Tuning an antibody Fv against a bacterial NTF2 family protein

The target is a bacterial nuclear transport factor 2 (NTF2) family protein: MPPPKDAVAPLSTGGKEAYKVNLDEATRLATRHQDTYNGDFERYGDLYAEDYEGYRPGQGTSSGKAEMLALEQRATSACPDRKTKVLRVLAGEGAWFGIEELWEGTNTGGDEMFGSPGTKVAVYAFTLYEVKDGRFARAIVWTGRPHPGDGIRG

The starting Fv is: VH: EVQLVESGGDLVKPGGSLKLSCAASGFKFDIFMMSWVRQTPDKRLEWVATIFNFKNIKYYPDTVKGRFTISRDNAKNTLYLQMSSLKSEDTAMYYCTRKDGGWFDDDEEKDYWGQGTSVTVSS VL: NIMMTQSPSSLAVSAGEKVTMNCKSSQSLSSKLFKANSLAWYQQKPGQSPKLLIYWVSKRASGVPDRFTGSGSGTDFTLTISSVQTEDLAVYYCHQSQSSFAWTFGGGTKLEIK

Co-folded model of the target and the binder:
């Protein structure tokens, strides 16, 4: 869980040779993430390292790049109108940064992972990304439940 | 209702080849990753192949890599396993599976298994 | 390659008894970011395909009765059936997958009802 934005000062551990993601770079990466997801999903995988590993604390699981993309393809098929909107970008320690985002879609595809057919989904999500060679190499991902009354079930 | 029906199992000689099929119904086949898992005569379960729904990415354990090829025909809702250079150790019941992951942090995992098709590799 | 070792290989109990079976992995996934988290248990009744019973160490799959409880961490995991019923006659497998596909199953524990 990242600290509040006004308290996001990286804790220095001493090393200066390590790559750091400042707020300008984090903003560019977050914008590229949003725009590629929304408008060029075929290229979305290019944002991720081949050895990418994403961890979901709520599930206690991790997954690789292919598993992540397969799930996003399923989500896209369930909610073809889906979009994500970056709400906040947070600079982190070293090569890490955070994105708060609102993901929205409508389950016209009828995939029961997203609840009853036709149900609107609005999901608040937060992701910490570690950047390596300009790509996302690791992530900690939290994808919250939709707001009450959306019909989504887990 | 999700259904997975395997076919193509047979008796083959060592060094031979065989192609298994899995007919899928009751779901949008082309959006799911699919796998083969086998059960040997001593009842052990072994994963043998996975094919993803994105760009047809494929994975195999070392035990079958280079000898087995997973493929899919999304227009026919069919998963395949091409087996070659068969060994007695490949004798097993071969299951077609679909394993679902959750998109939300506390979603359920689900999986679906066919009834299997039997492969015997014997001289 | 992660190896999964189950014990005992078989056991027989009377209906109503509590059973415990164990699964040990050759590697821990413990880290400051990750835990052992893709550990699952499968139930295979005679003449049937395997069925997911427990996932993420301790979460019951849909329709699985409360008498089935999964626990553990690190390299040691346990499936407990608090009051065995006759329909629980099966072989039980633990299963682990990594963030990439290196699925491995334990050798199974056969449960018989006296």
């Amino acid at each position: 869980m990242p600290p509040p934005k006004d308290a996001v000062a990286p804790l220095s551990t001493g090393g200066k040779e390590a790559y750091k993601v400042n707020l300008d770079e984090a903003t560019r990466l977050a914008t590229r993430h949003q725009d590629t997801y929304n408008g060029d999903f075929e290229r979305y995988g290019d944002l991720y390292a081949e050895d990418y590993e994403g961890y979901r604390p709520g599930q206690g699981t991790s997954s690789g790049k292919a598993e992540m993309l397969a799930l996003e393809q399923r989500a896209t098929s369930a909610c073809p109108d889906r979009k994500t909107k970056v709400l906040r970008v947070l600079a982190g320690e070293g090569a890490w940064f955070g994105i708060e985002e609102l993901w929205e879609g409508t389950n016209t595809g009828g995939d029961e992972m997203f609840g009853s057919p036709g149900t609107k989904v609005a999901v608040y999500a937060f992701t910490l990304y570690e950047v390596k060679d300009g790509r996302f190499a690791r992530a900690i991902v939290w994808t919250g439940r939709p707001h009450p009354g959306d019909g989504i079930r887990g | 209702e999700v259904q997975l029906v395997e076919s193509g199992g047979d008796l083959v000689k060592p060094g031979g080849s065989l192609k298994l099929s899995c007919a899928a119904s009751g779901f949008k086949f082309d959006i799911f990753m699919m796998s083969w898992v086998r059960q040997t005569p001593d009842k052990r379960l072994e994963w043998v192949a996975t094919i993803f729904n994105f760009k047809n990415i494929k994975y195999y354990p070392d035990t079958v890599k280079g000898r087995f090829t997973i493929s899919r025909d999304n227009a026919k809702n069919t998963l395949y396993l091409q087996m070659s250079s068969l060994k007695s150790e490949d004798t097993a019941m071969y299951y077609c599976t679909r394993k679902d992951g959750g998109w939300f942090d506390d979603d359920e995992e689900k999986d679906y298994w066919g009834q299997g098709t039997s492969v015997t590799v014997s001289s | 390659n992660i190896m999964m070792t189950q014990s005992p290989s078989s056991l027989a109990v009377s209906a109503g008894e509590k059973v415990t079976m164990n699964c040990k992995s050759s590697q821990s996934l413990s880290s400051k970011l990750f835990k052992a988290n893709s550990l699952a248990w499968y139930q295979q009744k005679p003449g049937q395909s395997p069925k997911l019973l427990i996932y993420w160490v301790s979460k019951r799959a849909s329709g699985v009765p409360d008498r089935f409880t999964g626990s553990g961490s690190g390299t040691d995991f346990t499936l407990t059936i608090s009051s065995v019923q006759t329909e629980d006659l099966a072989v039980y497998y633990c299963h682990q997958s990594q963030s990439s596909f290196a699925w491995t199953f334990g050798g199974g524990t056969k449960l018989e009802i006296k």

The site mixes acidic residues (Glu53, Glu67), basic ones (Arg74, Arg145) and a hydrophobic patch (Leu71, Met113, Phe114). Binder residues are marked heavy or light, and unmarked residues are the target's. Numbering is sequential along each chain. All structures and changes in binding here are computed, not measured. Each mutant is compared with its parent, the best design so far.

Heavy Asp107, in CDR-H3, forms a salt bridge with Arg145. Is heavy p.Asp107Ser predicted to give a better, worse or equivalent binder? A far worse one. The mutant cannot be placed reliably on the target, perhaps because neutral serine cannot replace the charge pairing.

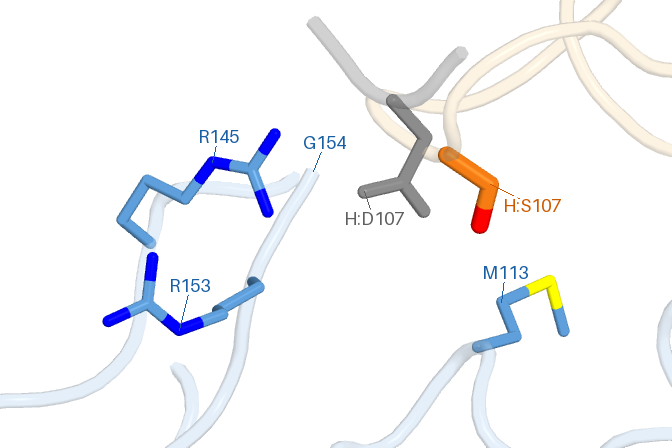
Heavy p.Asp107Ser is overlaid on the parent's pose near Met113 and Arg145, with the old side chain gray, the new one orange and target residues blue. Dashes in these pictures mark polar contacts in a single prediction; the text counts only contacts that most of the models share.

Heavy Gly101 (CDR-H3) grazes Leu71, Arg74 and Met113, while light Asn37 (CDR-L1) brushes Gly60. Is heavy p.Gly101Glu + light p.Asn37Tyr predicted to strengthen or weaken binding? To weaken it greatly. No dependable pose emerges. The larger side chains may crowd the interface, but their effects cannot be separated.

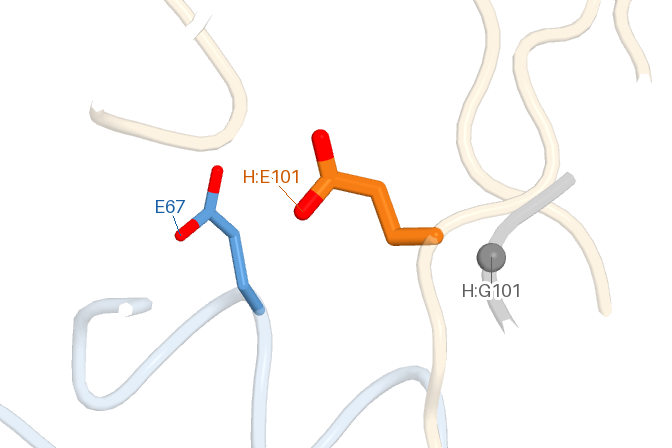
Heavy p.Gly101Glu is overlaid on the parent's pose beside Glu67.

Light Ser99, in CDR-L3, hydrogen-bonds to Glu53 and also rests against Ser62 and Ser63. What's the verdict on light p.Ser99Arg? Favourable: predicted binding improves, and this becomes the parent. The arginine holds no lasting contact, and heavy Asp100 loses its salt bridge with Arg74, so contacts don't explain the gain. Attraction to nearby Glu53 and Glu67 may contribute.

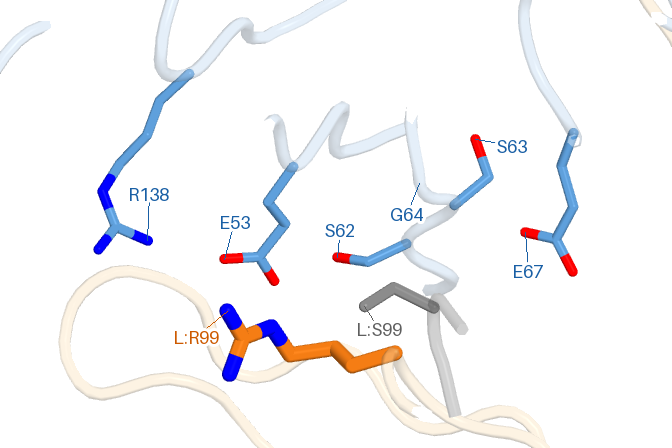
Light p.Ser99Arg appears with Glu53, Ser62, Ser63 and Glu67.

Light Ala36, in CDR-L1, sits against Tyr55 and Thr61. Does light p.Ala36Tyr compromise binding? No, predicted binding is about the same, and the parent stays. Tyrosine only skims Gly60, and CDR-H3 loses contacts with Gln59 and Thr143, leaving the tolerance unexplained.

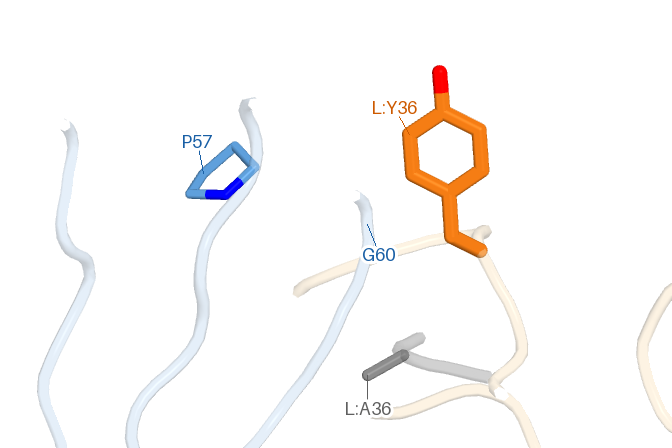
Light p.Ala36Tyr is shown near Pro57 and Gly60, with the parent overlaid on the mutant's pose.

Heavy Phe54, in CDR-H2, lies against Phe41, Leu69 and Gln73. Is heavy p.Phe54Ser better, worse or equivalent? Roughly equivalent in the prediction, so it is not kept. Serine just reaches Gln73, suggesting that the ring's packing is dispensable.

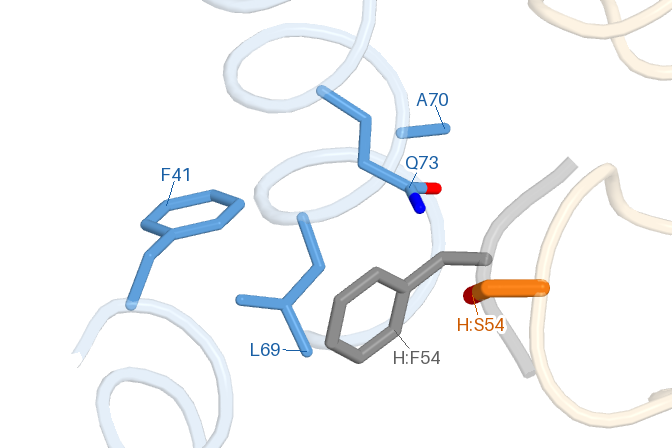
Heavy p.Phe54Ser appears with Phe41, Leu69 and Gln73.

Heavy Lys55, also in CDR-H2, hydrogen-bonds to the Glu42 backbone. Should heavy p.Lys55Gly strengthen or weaken binding? It is predicted to weaken it sharply. Glycine makes no stable contact, heavy Asn53 loses its hold on Ala70, and heavy Phe52 shifts from Glu67 to Leu69 and Gln73. Replacing an anchor with flexible glycine probably unsettles the loop.

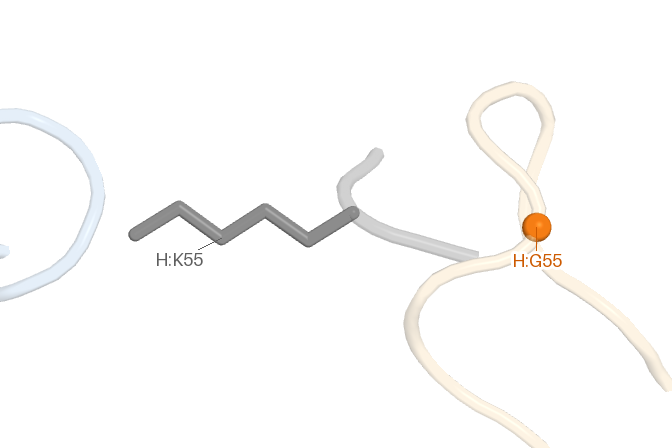
Heavy p.Lys55Gly is shown with the parent overlaid on the mutant's pose and no target residue close enough to draw.

Light Gln98, in CDR-L3, has only a glancing contact with Ser62. What's the verdict on light p.Gln98His? Neutral: predicted binding hardly moves, and the parent stays. Histidine grazes Glu53 and Ser62, so both side chains seem marginal to the interface.

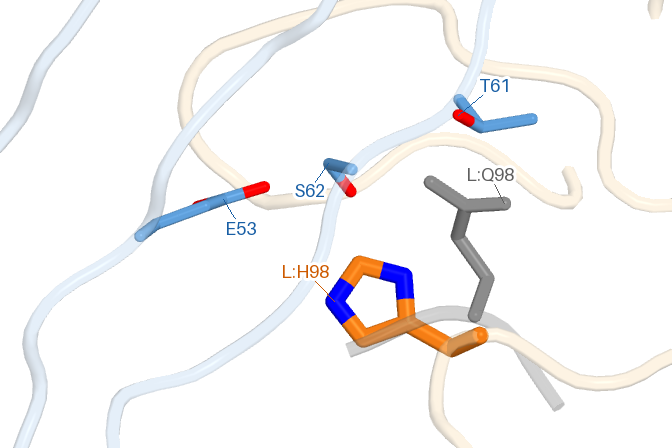
Light p.Gln98His appears with Glu53, Thr61 and Ser62.

Heavy Asp107 pairs with Arg145, while light Arg99 has no fixed partner. Does heavy p.Asp107Gly + light p.Arg99Tyr compromise binding? Yes, predicted binding suffers severely. No trustworthy pose is found. Both mutations remove a charge, and either could be responsible.

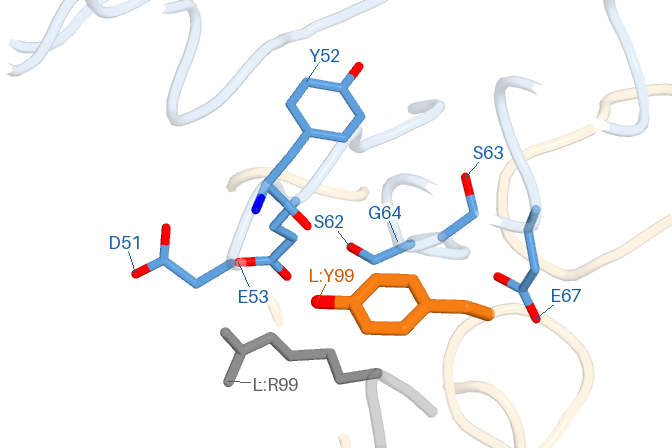
Light p.Arg99Tyr from the double mutant is overlaid on the parent's pose near Asp51, Glu53 and Glu67.

Is light p.Arg99Tyr alone, replacing that same unpartnered arginine, better, worse or equivalent? Far worse, by prediction, and again without a reliable pose. This mutation is enough to do the damage, possibly by removing positive charge from beside an acidic surface.

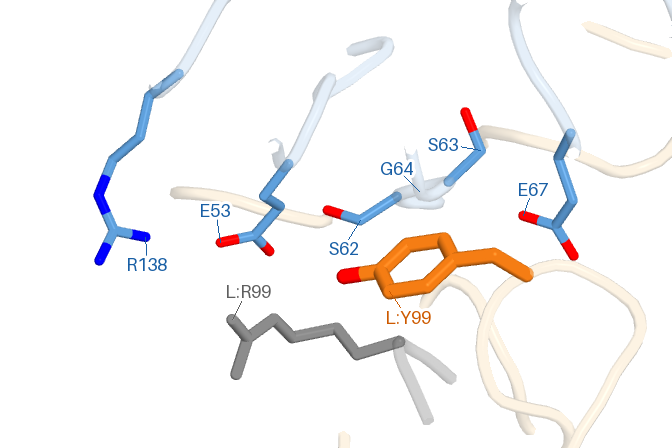
Light p.Arg99Tyr is overlaid on the parent's pose near Glu53, Glu67 and Arg138.

In CDR-L1, light Leu33 touches Trp96 and Arg138, while light Ser38 makes no consistent contact. Is light p.Leu33Phe + light p.Ser38Lys predicted to strengthen or weaken binding? To strengthen it, and both are carried forward. Light Phe33 retains only Arg138, whereas light Lys38 meets Thr61, hydrogen-bonds to the Ser62 backbone and forms a salt bridge with Glu67. Heavy Trp103 also gains a hydrogen bond to Glu72. The new polar contacts plausibly help, but neither mutation can take sole credit.

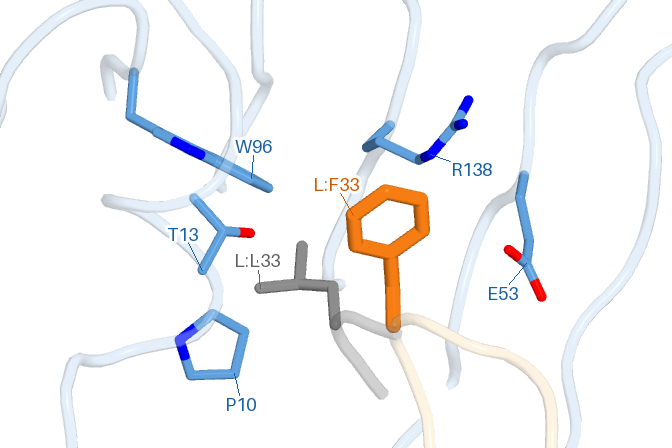
Light p.Leu33Phe appears with Trp96 and Arg138.

Light Ser31 (CDR-L1) hydrogen-bonds to Glu53, and light Ser100 (CDR-L3) rests on Glu67. What's the verdict on light p.Ser31Asp + light p.Ser100Thr? Unfavourable, with much weaker predicted binding. Aspartate loses the hydrogen bond and merely brushes Ser62, while threonine scarcely reaches Glu67. Repulsion between the aspartate and Glu53 is plausible, though the threonine may share the blame.

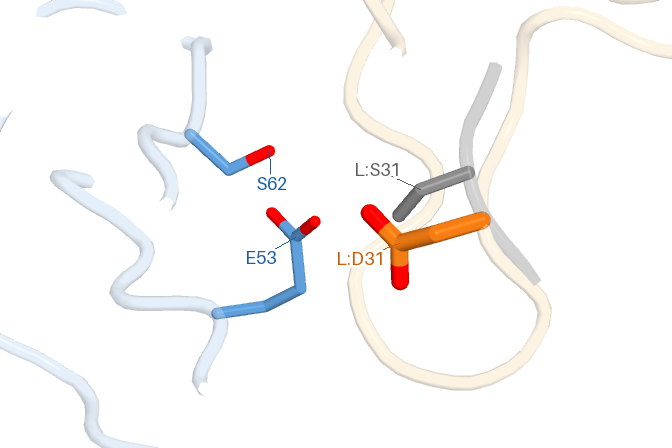
Light p.Ser31Asp appears with Glu53 and Ser62.

Light Arg99 still lacks a regular partner. Does light p.Arg99Ile compromise binding? Yes, predicted binding falls steeply. The complex has no convincing pose, consistent with a branched hydrophobic side chain being ill suited to this acidic neighbourhood.

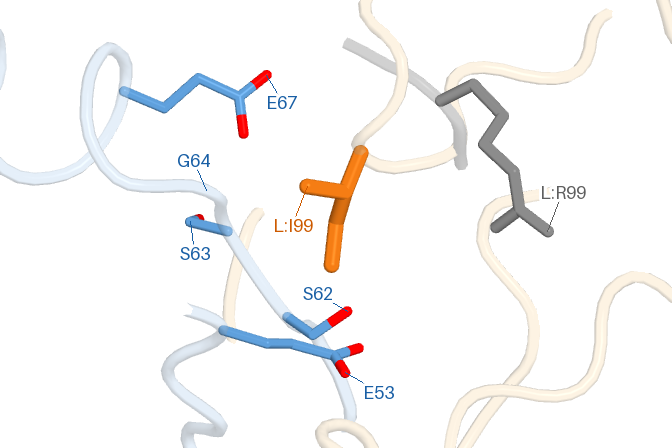
Light p.Arg99Ile is overlaid on the parent's pose near Glu53, Ser62 and Glu67.

Heavy Phe54 still contacts Phe41, Leu69 and Gln73. Does heavy p.Phe54Tyr make a better, worse or equivalent binder? A better one in the prediction, and it becomes the parent. Tyrosine keeps Leu69 and Gln73 but drops Phe41, and heavy Arg98 now lies near the like-charged Arg74. These contacts don't explain the gain, though a hydroxyl may suit a partly polar spot that also accepts serine.

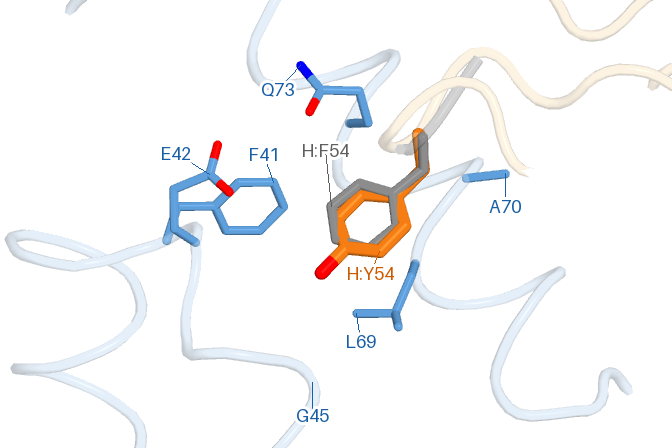
Heavy p.Phe54Tyr appears with Phe41, Glu42, Leu69 and Gln73.

In this parent, heavy Gly102 (CDR-H3) makes a backbone hydrogen bond to Gln59, and light Arg99 now forms a salt bridge with Glu67. Should heavy p.Gly102Pro + light p.Arg99Ile strengthen or weaken binding? It is predicted to weaken it greatly. Both interactions vanish, as does the bridge from heavy Asp100 to Arg74, and proline only grazes Gln59 and Leu71. Proline is rigid and lacks a backbone NH, which may hurt, but the isoleucine alone could account for the loss.

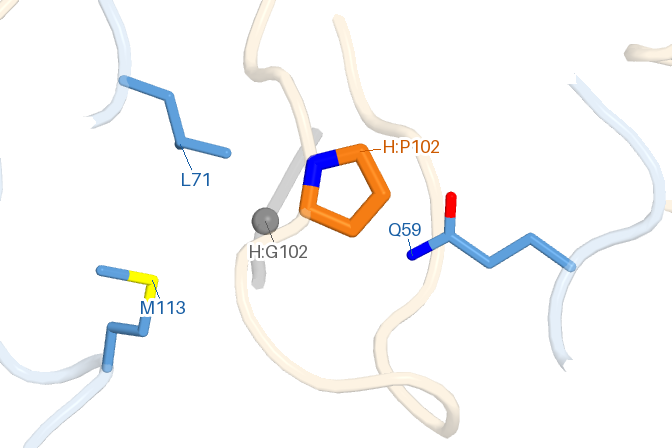
Heavy p.Gly102Pro appears with Gln59, Leu71 and Met113.

Heavy Phe104, in CDR-H3, makes a backbone hydrogen bond to Gln59 and nestles among Met113, Phe114, Val123 and Thr143 through Pro146. What's the verdict on heavy p.Phe104Tyr? Neutral: computed binding is about the same, so the parent stays. Tyrosine loses Met113 and Thr143 but keeps the rest, suggesting that the shared ring does most of the work.

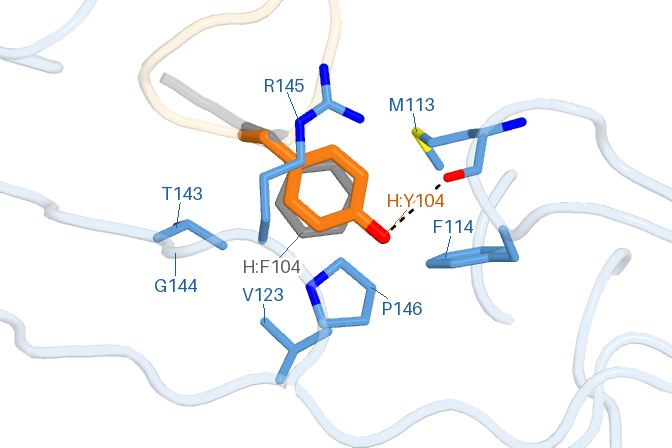
Heavy p.Phe104Tyr appears with Phe114, Val123, Arg145 and Pro146.

Light Ser31 retains its hydrogen bond to Glu53. Does light p.Ser31Tyr compromise binding? Yes, predicted binding is weaker. The ring lies against Glu53, Ser62 and Ser63 without that bond. Light Lys38 leaves Thr61 and light Arg99 loses its packing against Glu67, while new salt bridges to Glu67 and Glu112 apparently fail to compensate. A small hydrogen-bond donor seems to fit better.

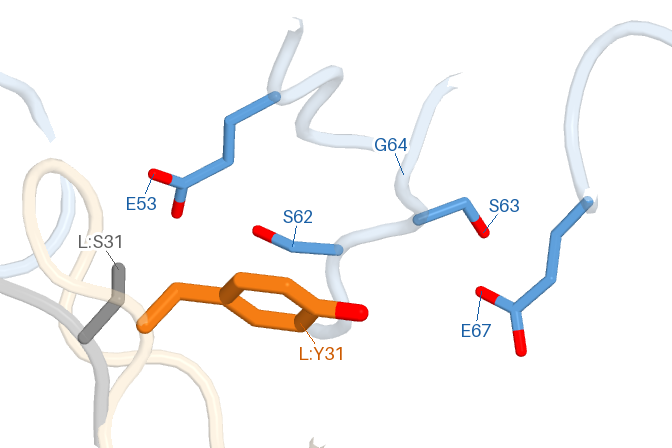
Light p.Ser31Tyr appears with Glu53, Ser62, Ser63 and Glu67.

Heavy Asp107 now only skims Gln59, Met113 and Arg145, while light Ser100 touches Glu67 and makes a backbone hydrogen bond to it. Is heavy p.Asp107Gly + light p.Ser100Asn better, worse or equivalent? Worse, by prediction. Neither new residue stays in contact, and heavy Asp100 trades its bridge with Arg74 for a place near the like-charged Glu112. Both loops may be disturbed, but neither mutation is isolated.

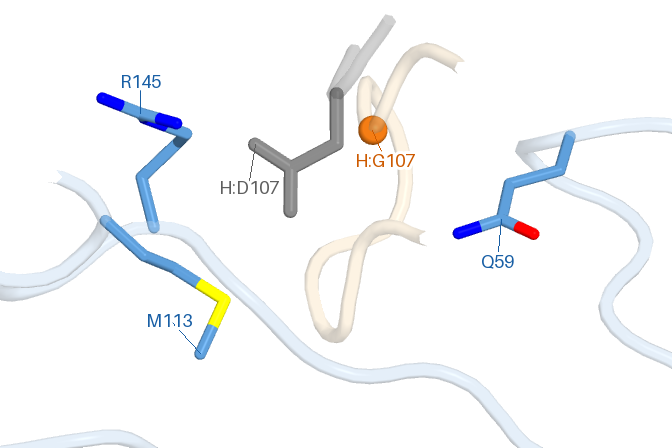
Heavy p.Asp107Gly appears with Gln59, Met113 and Arg145.

The best design overall carries heavy p.Phe54Tyr + light p.Leu33Phe + light p.Ser38Lys + light p.Ser99Arg and is predicted to bind far better than the start: VH: EVQLVESGGDLVKPGGSLKLSCAASGFKFDIFMMSWVRQTPDKRLEWVATIFNYKNIKYYPDTVKGRFTISRDNAKNTLYLQMSSLKSEDTAMYYCTRKDGGWFDDDEEKDYWGQGTSVTVSS VL: NIMMTQSPSSLAVSAGEKVTMNCKSSQSLSSKFFKANKLAWYQQKPGQSPKLLIYWVSKRASGVPDRFTGSGSGTDFTLTISSVQTEDLAVYYCHQSQRSFAWTFGGGTKLEIK

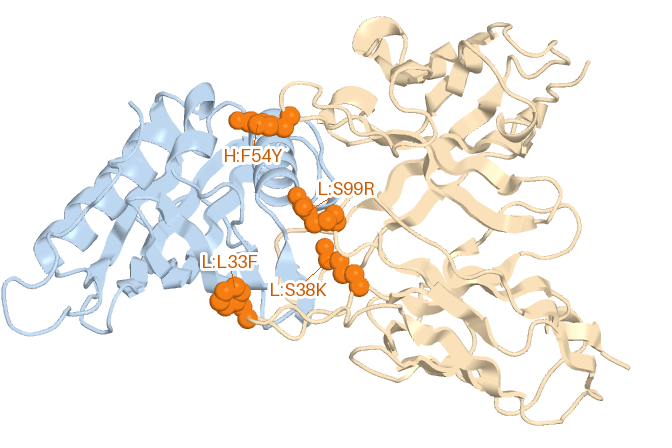
The final complex has the target in pale blue, the binder in pale orange and the mutated side chains as orange spheres.

The predictions favour an aromatic CDR-H3 tip, with heavy Trp103 and heavy Phe104 against Met113 and Phe114, and tyrosine tolerated at heavy 104. Acidic side chains flank it: heavy Asp100 pairs with Arg74 and heavy Asp106 with Arg145. Heavy Asp107 is worth retaining, although its final contacts are slight. In CDR-H2, tyrosine does best of the residues tried at heavy 54, and heavy Lys55 pairs with Glu42.

Near Glu53 and Glu67, the predictions favour positive charge and small polar residues: light Arg99, light Ser31 and, tested only alongside light Phe33, light Lys38. They disfavour tyrosine or isoleucine at light 99, tyrosine at light 31, glycine at heavy 55 and serine at heavy 107. Aspartate at light 31 and replacements of heavy Gly101, heavy Gly102 or light Ser100 also look risky, though that evidence comes only from double mutants.